Designing a minibinder against a DUF4325 domain-containing protein

The site on this DUF4325 domain-containing protein poses a problem of mixed chemistry. An aromatic patch lies beside a glycine- and serine-rich stretch, with both aspartates and lysines nearby. A binder has to cover nonpolar surface while accommodating polar groups and charges of either sign.

The target sequence is: MSVFNIGQQFSNDPQGRYYSDGKGSGEEFREKHLKAKLSELASGETLTIILDDDVDGYGSSFLTEGFAGMVKYGYMKADVLLSKIQFKYSDSDFAFYEKKVRQYISEAKFDSKKYEPTKPFGAA

The starting binder, 64 residues long, is: MRKSRLRRYIDRVRRELRGNYSNLDAALYLVLSEANGGRMDSRAMDLLQMVREYFLDEAEERRQ

All structures and binding outcomes described here come from computational prediction, not from experiment.

The binder initially meets the target through its N-terminal loop, the beginning of helix 1, and helix 3. Each variant is compared with the template, meaning the best design up to that point, and its replacements carry forward only if it becomes the new template. Target residues are labelled as such; all others belong to the binder.

1. The variant with p.Asp46His and p.Asp57Gln, both in helix 3, ranks far worse. Asp46 hydrogen-bonds to target Ser61, and Asp57 forms salt bridges with target Lys99 and Lys100. Neither new residue holds a lasting contact, and the binder shifts on the target. Losing either carboxylate could be responsible.

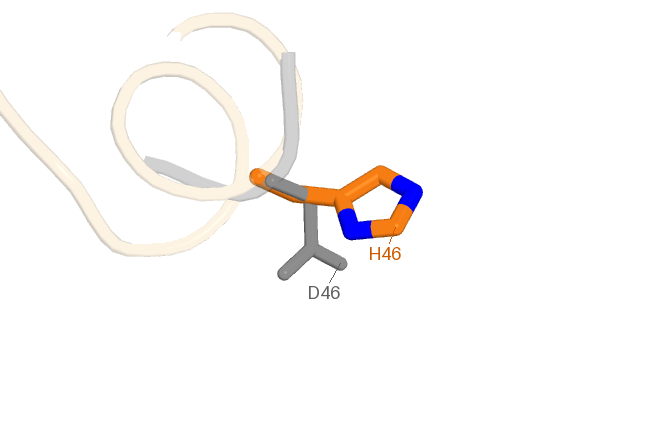
The p.Asp46His site, with the old binder laid onto the new pose and no target residue near enough to draw; close-ups show old side chains in gray, new ones in orange and target residues in blue. These views use one predicted model apiece and draw its polar contacts as dashes; the text counts only contacts that most of the models share.

2. With p.Glu53Ile and p.Asp57Glu, the modelled interface deteriorates sharply. Glu57 preserves the salt bridges to target Lys99 and Lys100. Ile53, a helical turn away, rests against target Phe96 and Lys100 but cannot reproduce Glu53's salt bridge to that lysine or its hydrogen bond to target Tyr104. Position 53 is therefore the likelier cause.

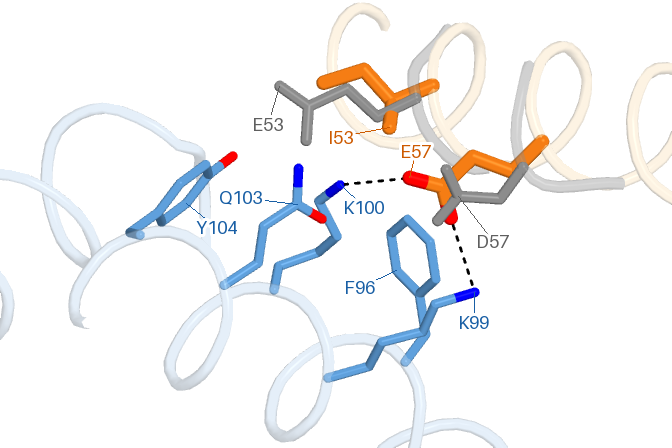
Replacements p.Glu53Ile and p.Asp57Glu with target Phe96, Lys99, Lys100 and Tyr104.

3. Combining p.Leu6Val, p.Met50Gln and p.Asp57Gln is predicted to be very damaging. In the template, Leu6 of helix 1 and Met50 of helix 3 both cover target Phe96 and Tyr97. The variant cannot be placed reliably, so its contacts are unknown. Reducing that nonpolar cover while removing a charge may simply cost too much.

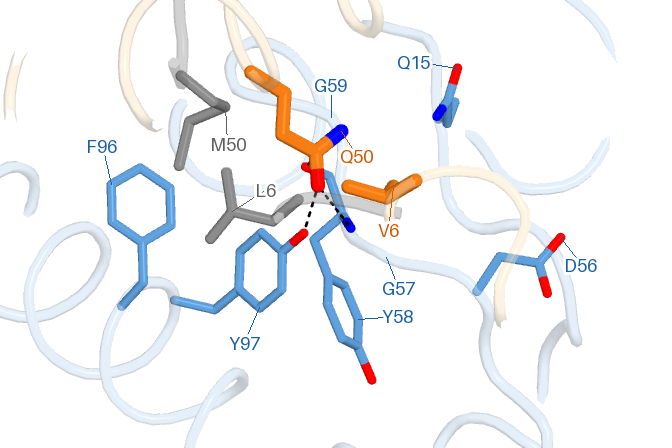
Replacements p.Leu6Val and p.Met50Gln near target Gly59, Phe96 and Tyr97.

4. The pair p.Ser4Ala and p.Arg15Ala ranks better and becomes the template. In the loop, Ala4 gives up serine's hydrogen bond to target Asp93 and only grazes target Asp56, while neighboring Lys3 gains a salt bridge to target Asp13 and a hydrogen bond to the backbone of target Pro14. Position 15 in helix 1 has no persistent contact before or after. A rearranged loop may explain the gain, though neither replacement is tested alone.

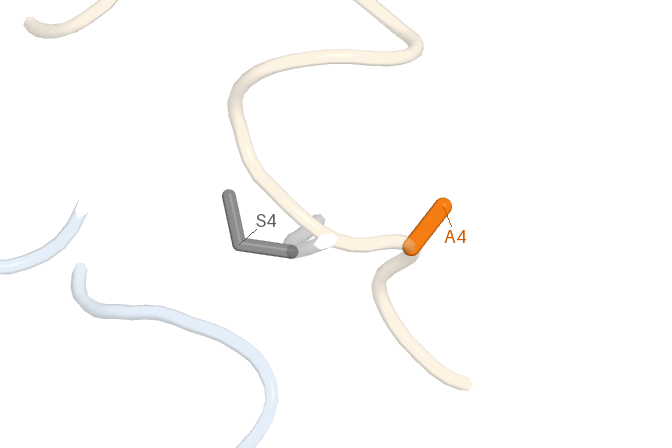
The p.Ser4Ala site, with the old binder laid onto the new pose and no target residue within drawing range.

5. Together, p.Arg2Ala and p.Met50Leu are strongly disfavored by the calculation. Ala2 loses the loop arginine's salt bridges to target Asp54 and Asp56, and the new Lys3 contacts vanish too. Leu50 still meets target Gly59, Ser60, Phe96 and Tyr97 but no longer reaches target Leu63 or Lys100. With the aromatic contacts intact, the disturbed loop seems the more plausible cause.

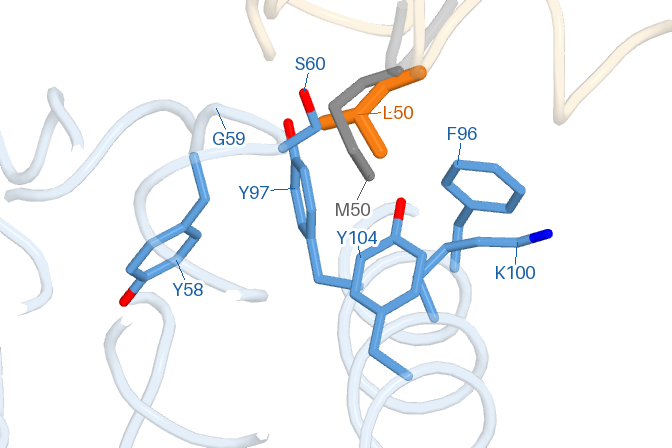
Replacement p.Met50Leu among target Gly59, Ser60, Phe96 and Tyr97.

6. Introducing p.Ala4Ser and p.Leu47Asp is predicted to be helpful, and both carry forward. Ser4 recovers its hydrogen bond to target Asp93. Arg5 gains hydrogen bonds to the backbone of target Asp56 and Gly57, while Lys3 lets go. Asp47 in helix 3 brushes target Tyr58 and Gly59, where leucine makes no regular contact. The template now differs from the start only at positions 15 and 47, so their direct contacts explain little of the net gain.

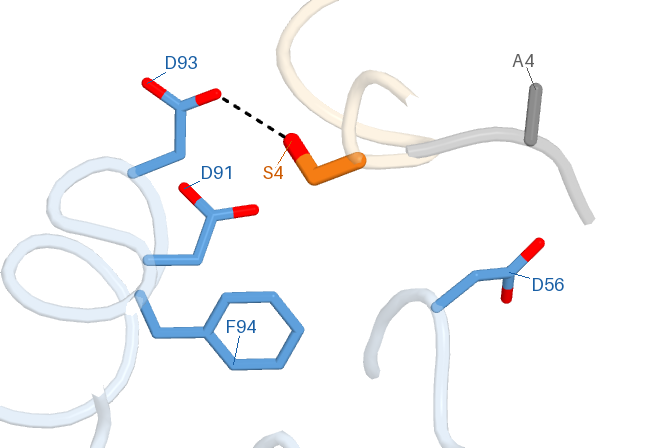
Replacement p.Ala4Ser with target Asp56, Asp91, Asp93 and Phe94, the old binder laid onto the new pose.

7. The variant carrying p.Arg5Tyr and p.Tyr54His ranks far worse. Tyr5, early in helix 1, keeps the main-chain hydrogen bond to target Asp56 but loses arginine's salt bridge to it and the hydrogen bond to target Gly57. His54 in helix 3 still touches target Phe96. The lost positive charge is a reasonable suspect, although the smaller, more polar ring at 54 may contribute.

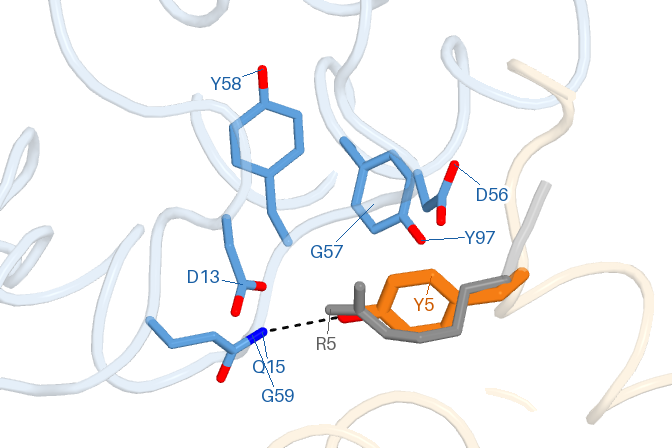
Replacement p.Arg5Tyr beside target Asp13, Asp56 and Gly57.

8. The set p.Arg43Phe, p.Gln49Leu and p.Met50Gln, all in helix 3, is predicted to be very harmful. Phe43 exchanges a salt bridge with target Asp13 for contact with nearby loop residues, and Leu49 loses touch with target Ser60. Gln50 hydrogen-bonds to target Tyr58 and Ser60 but leaves target Leu63 and Tyr97. Burying an amide means stripping away its water, a cost these new bonds may not repay.

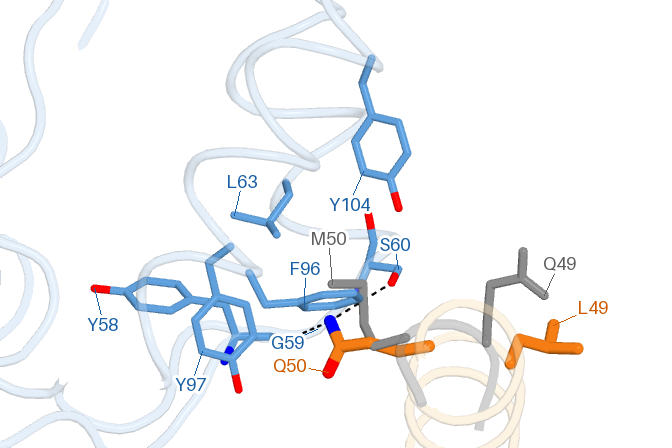
Replacements p.Gln49Leu and p.Met50Gln with target Tyr58, Ser60, Leu63 and Phe96.

9. The calculation strongly disfavors p.Leu6Phe, p.Asp46Val and p.Tyr54Met in combination. No dependable binding arrangement emerges. The replacements reshape side chains lying against target Phe96 and remove the carboxylate that bonds to target Ser61, but their separate effects cannot be read.

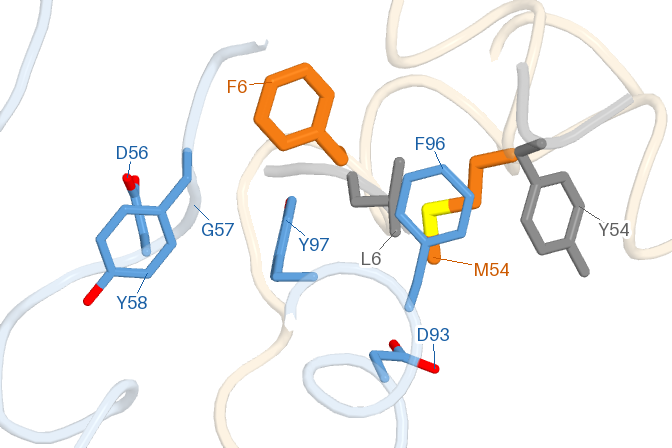
Replacements p.Leu6Phe and p.Tyr54Met near target Asp93, Phe96 and Tyr97.

10. After p.Arg7His, p.Met50Thr and p.Tyr54Val, the modelled interface deteriorates greatly. His7 in helix 1 offers target Asp93 a hydrogen bond in place of a salt bridge. Of methionine's broad footprint, Thr50 retains only target Phe96, which Val54 also touches. Shorter side chains probably leave the aromatic patch poorly covered, on top of the lost charge pair.

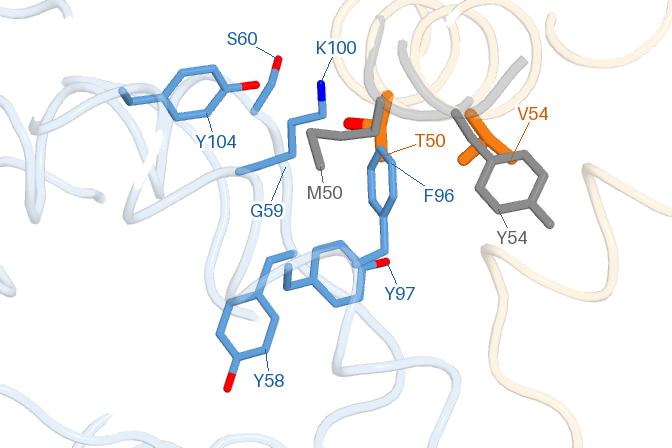
Replacements p.Met50Thr and p.Tyr54Val with target Ser60, Phe96 and Tyr97.

11. With p.Arg8Asn and p.Asp46Glu, the design ranks far worse. Asn8 in helix 1 loses arginine's salt bridge to target Asp56. Glu46 hydrogen-bonds to the side chains and backbone of target Ser60 and Ser61, yet Gln49 parts from target Ser60 and Met50 from target Leu63. The longer acid may displace helix 3, or the missing salt bridge may dominate; added hydrogen bonds do not guarantee a better prediction.

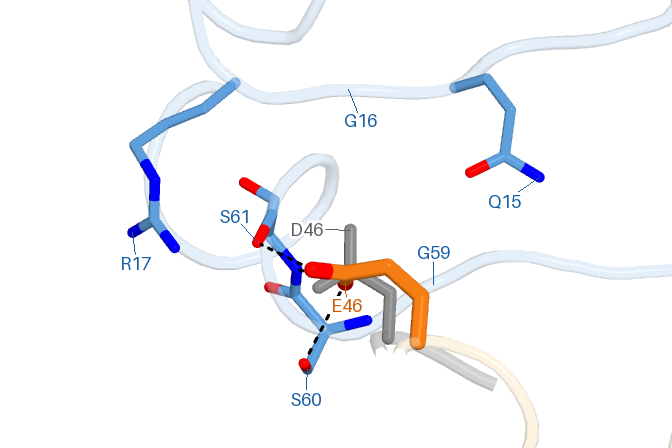
Replacement p.Asp46Glu beside target Gly59, Ser60 and Ser61.

12. The pair p.Arg43Lys and p.Asp57Ile is predicted to be harmful. Lys43 keeps arginine's salt bridge to target Asp13 and its contact with target Gln15. Ile57 only skims the surface and cannot pair with target Lys99 and Lys100, which suggests that the lost acid is the main cost.

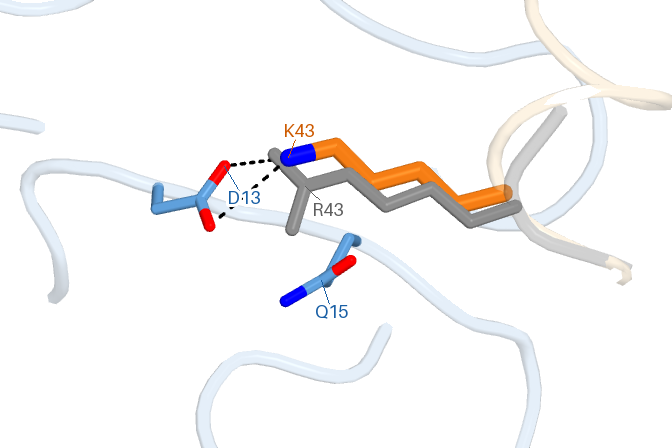
Replacement p.Arg43Lys with target Asp13 and Gln15.

13. Making p.Arg5Val and p.Leu6Phe is predicted to be severely damaging. Val5 loses arginine's hold on target Asp56 and Gly57, and Phe6, though larger than leucine, meets target Phe96 without target Tyr97. Ser4 and Arg8 also lose their bonds to target Asp93 and Asp56, respectively. The whole beginning of helix 1 appears to be unseated.

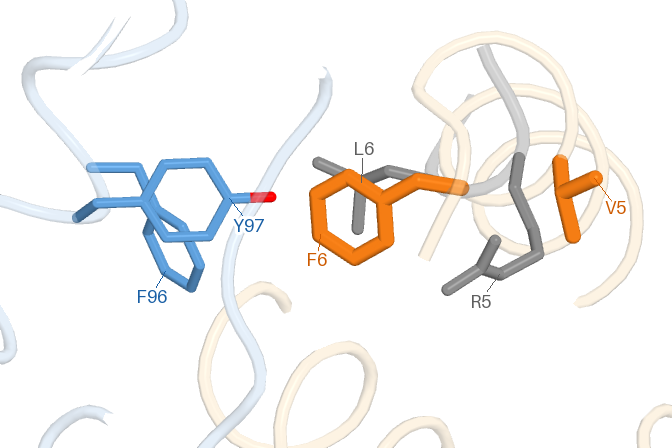
Replacements p.Arg5Val and p.Leu6Phe with target Phe96 and Tyr97, the old binder laid onto the new pose.

14. The variant with p.Ser4Leu and p.Asp46Leu ranks far worse, and its position on the target is uncertain. Leucine side chains cannot supply the hydrogen bonds that Ser4 makes to target Asp93 and Asp46 makes to target Ser61. Nonpolar bulk probably suits at least one of these polar spots badly.

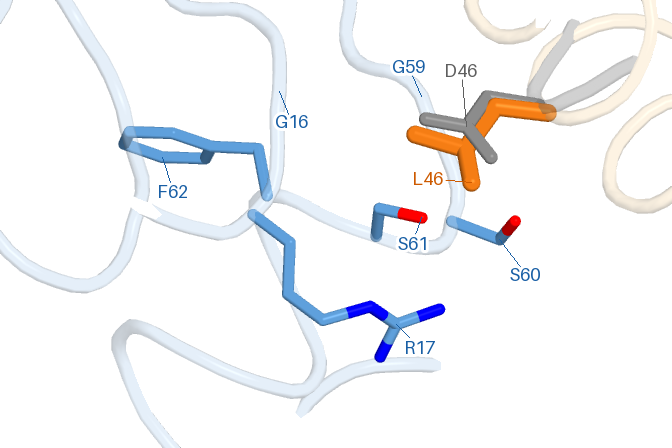
Replacement p.Asp46Leu near target Gly59, Ser60 and Ser61, the variant laid onto the earlier design's pose.

15. With p.Met50Ile, p.Asp57Glu and p.Ala59Arg, the modelled interface improves, giving a new template. Ile50 covers target Gly59, Ser60, Phe96 and Tyr97. Glu57 keeps the salt bridges to target Lys99 and Lys100 and adds contact with target Phe96, while the Asp46 backbone gains a hydrogen bond to target Ser60. Arg59 in helix 3 has no stable target partner. Isoleucine's lower flexibility and glutamate's longer reach may both help. Leu50 touches the same residues in variant 5, so those contacts alone cannot explain the gain.

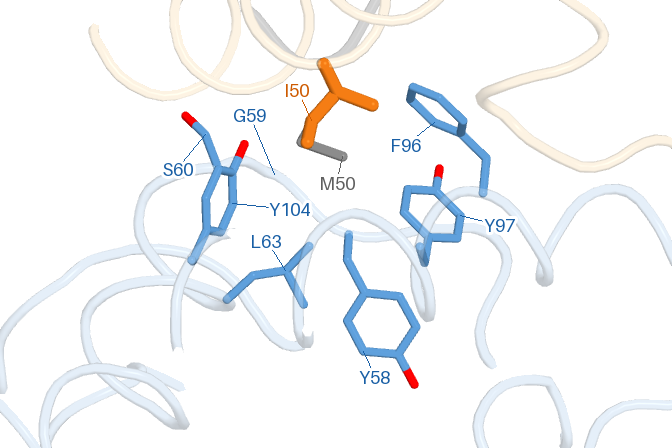
Replacement p.Met50Ile among target Gly59, Ser60, Phe96 and Tyr97.

16. The combination of p.Ala27Leu and p.Ile50Met ranks worse. Position 27, in helix 2, stays out of the interface. Met50 regains target Lys100 but loses target Gly59; the Asp46 backbone bond to target Ser60 and Glu53's packing against target Tyr104 also go. This supports a better fit for isoleucine, though an indirect effect of Leu27 remains possible.

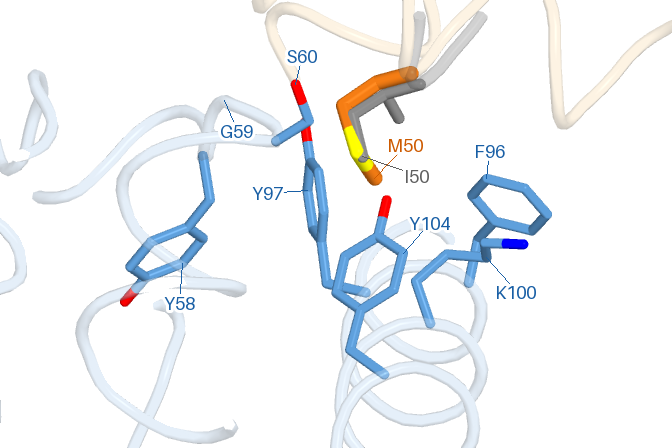
Replacement p.Ile50Met with target Gly59, Ser60, Phe96 and Lys100.

17. Together, p.Arg5His and p.Glu57Phe are heavily disfavored by the calculation. His5 retains the main-chain bond to target Asp56 but not the salt bridge, and Arg8 loses its bridge to that aspartate too. Phe57 leans on target Phe96 and Lys99 without glutamate's charge pairing. Surface contact apparently does not make up for the lost electrostatic attraction.

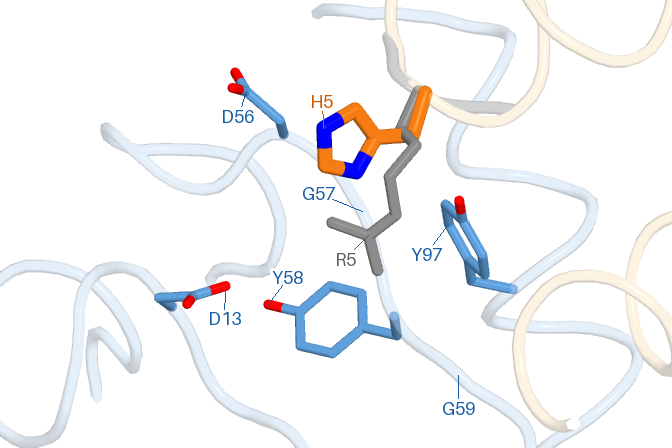
Replacement p.Arg5His beside target Asp13, Asp56 and Gly57.

18. The variant carrying p.Ser4Thr and p.Glu57Gln ranks worse. Thr4 keeps the hydrogen bond to target Asp93 and adds contact with target Phe94. Gln57 hydrogen-bonds to target Lys99 but forms no salt bridges, and Ile50 slips off target Tyr97. Because glutamine is close to glutamate in size, the result hints that charge matters at 57, although Thr4 may share the cost.

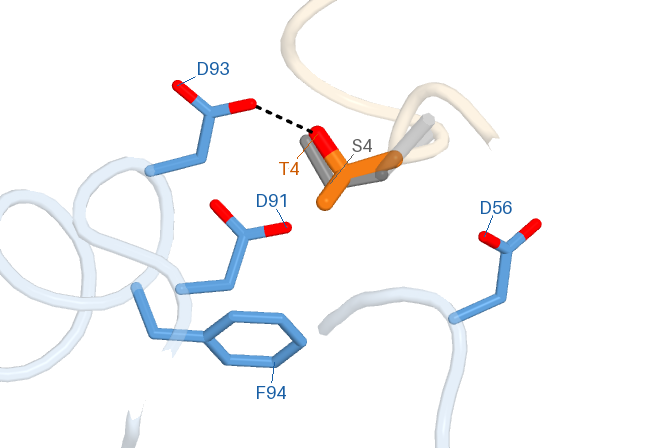
Replacement p.Ser4Thr with target Asp56, Asp91, Asp93 and Phe94.

The best design overall is variant 15, which ranks far better than the start and has a confidently predicted interface. It carries p.Arg15Ala, p.Leu47Asp, p.Met50Ile, p.Asp57Glu and p.Ala59Arg, with serine restored at position 4.

Its sequence is: MRKSRLRRYIDRVRAELRGNYSNLDAALYLVLSEANGGRMDSRAMDDLQIVREYFLEEREERRQ

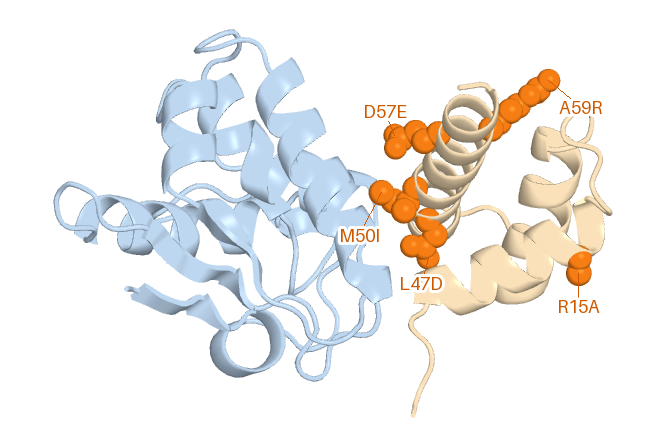
The final complex, with the target in pale blue, the binder in pale orange and side chains that differ from the start as orange spheres.

The predictions favor a nonpolar center surrounded by matched polar groups, although every variant combines replacements, so individual preferences remain inferences. At the center, they favor Leu6 and Ile50 against target Phe96 and Tyr97, with aromatic Tyr54 alongside. Facing the target's acids, they favor positive side chains: Arg5 and Arg8 for target Asp56, Arg7 for target Asp93, and Arg43 for target Asp13. A small residue suits position 4. Facing target Lys99, Lys100 and Tyr104, they favor glutamates at 53 and 57, and beside target Ser60 and Ser61, a short aspartate at 46 supported by Gln49.

The changes to avoid are those that recur in disfavored variants: removing the charges around the center, putting a polar residue at 50, resizing Leu6, or replacing Asp46 with something longer or nonpolar. For this target, the predictions favor refining the nonpolar fit while keeping the surrounding salt bridges and hydrogen bonds in place.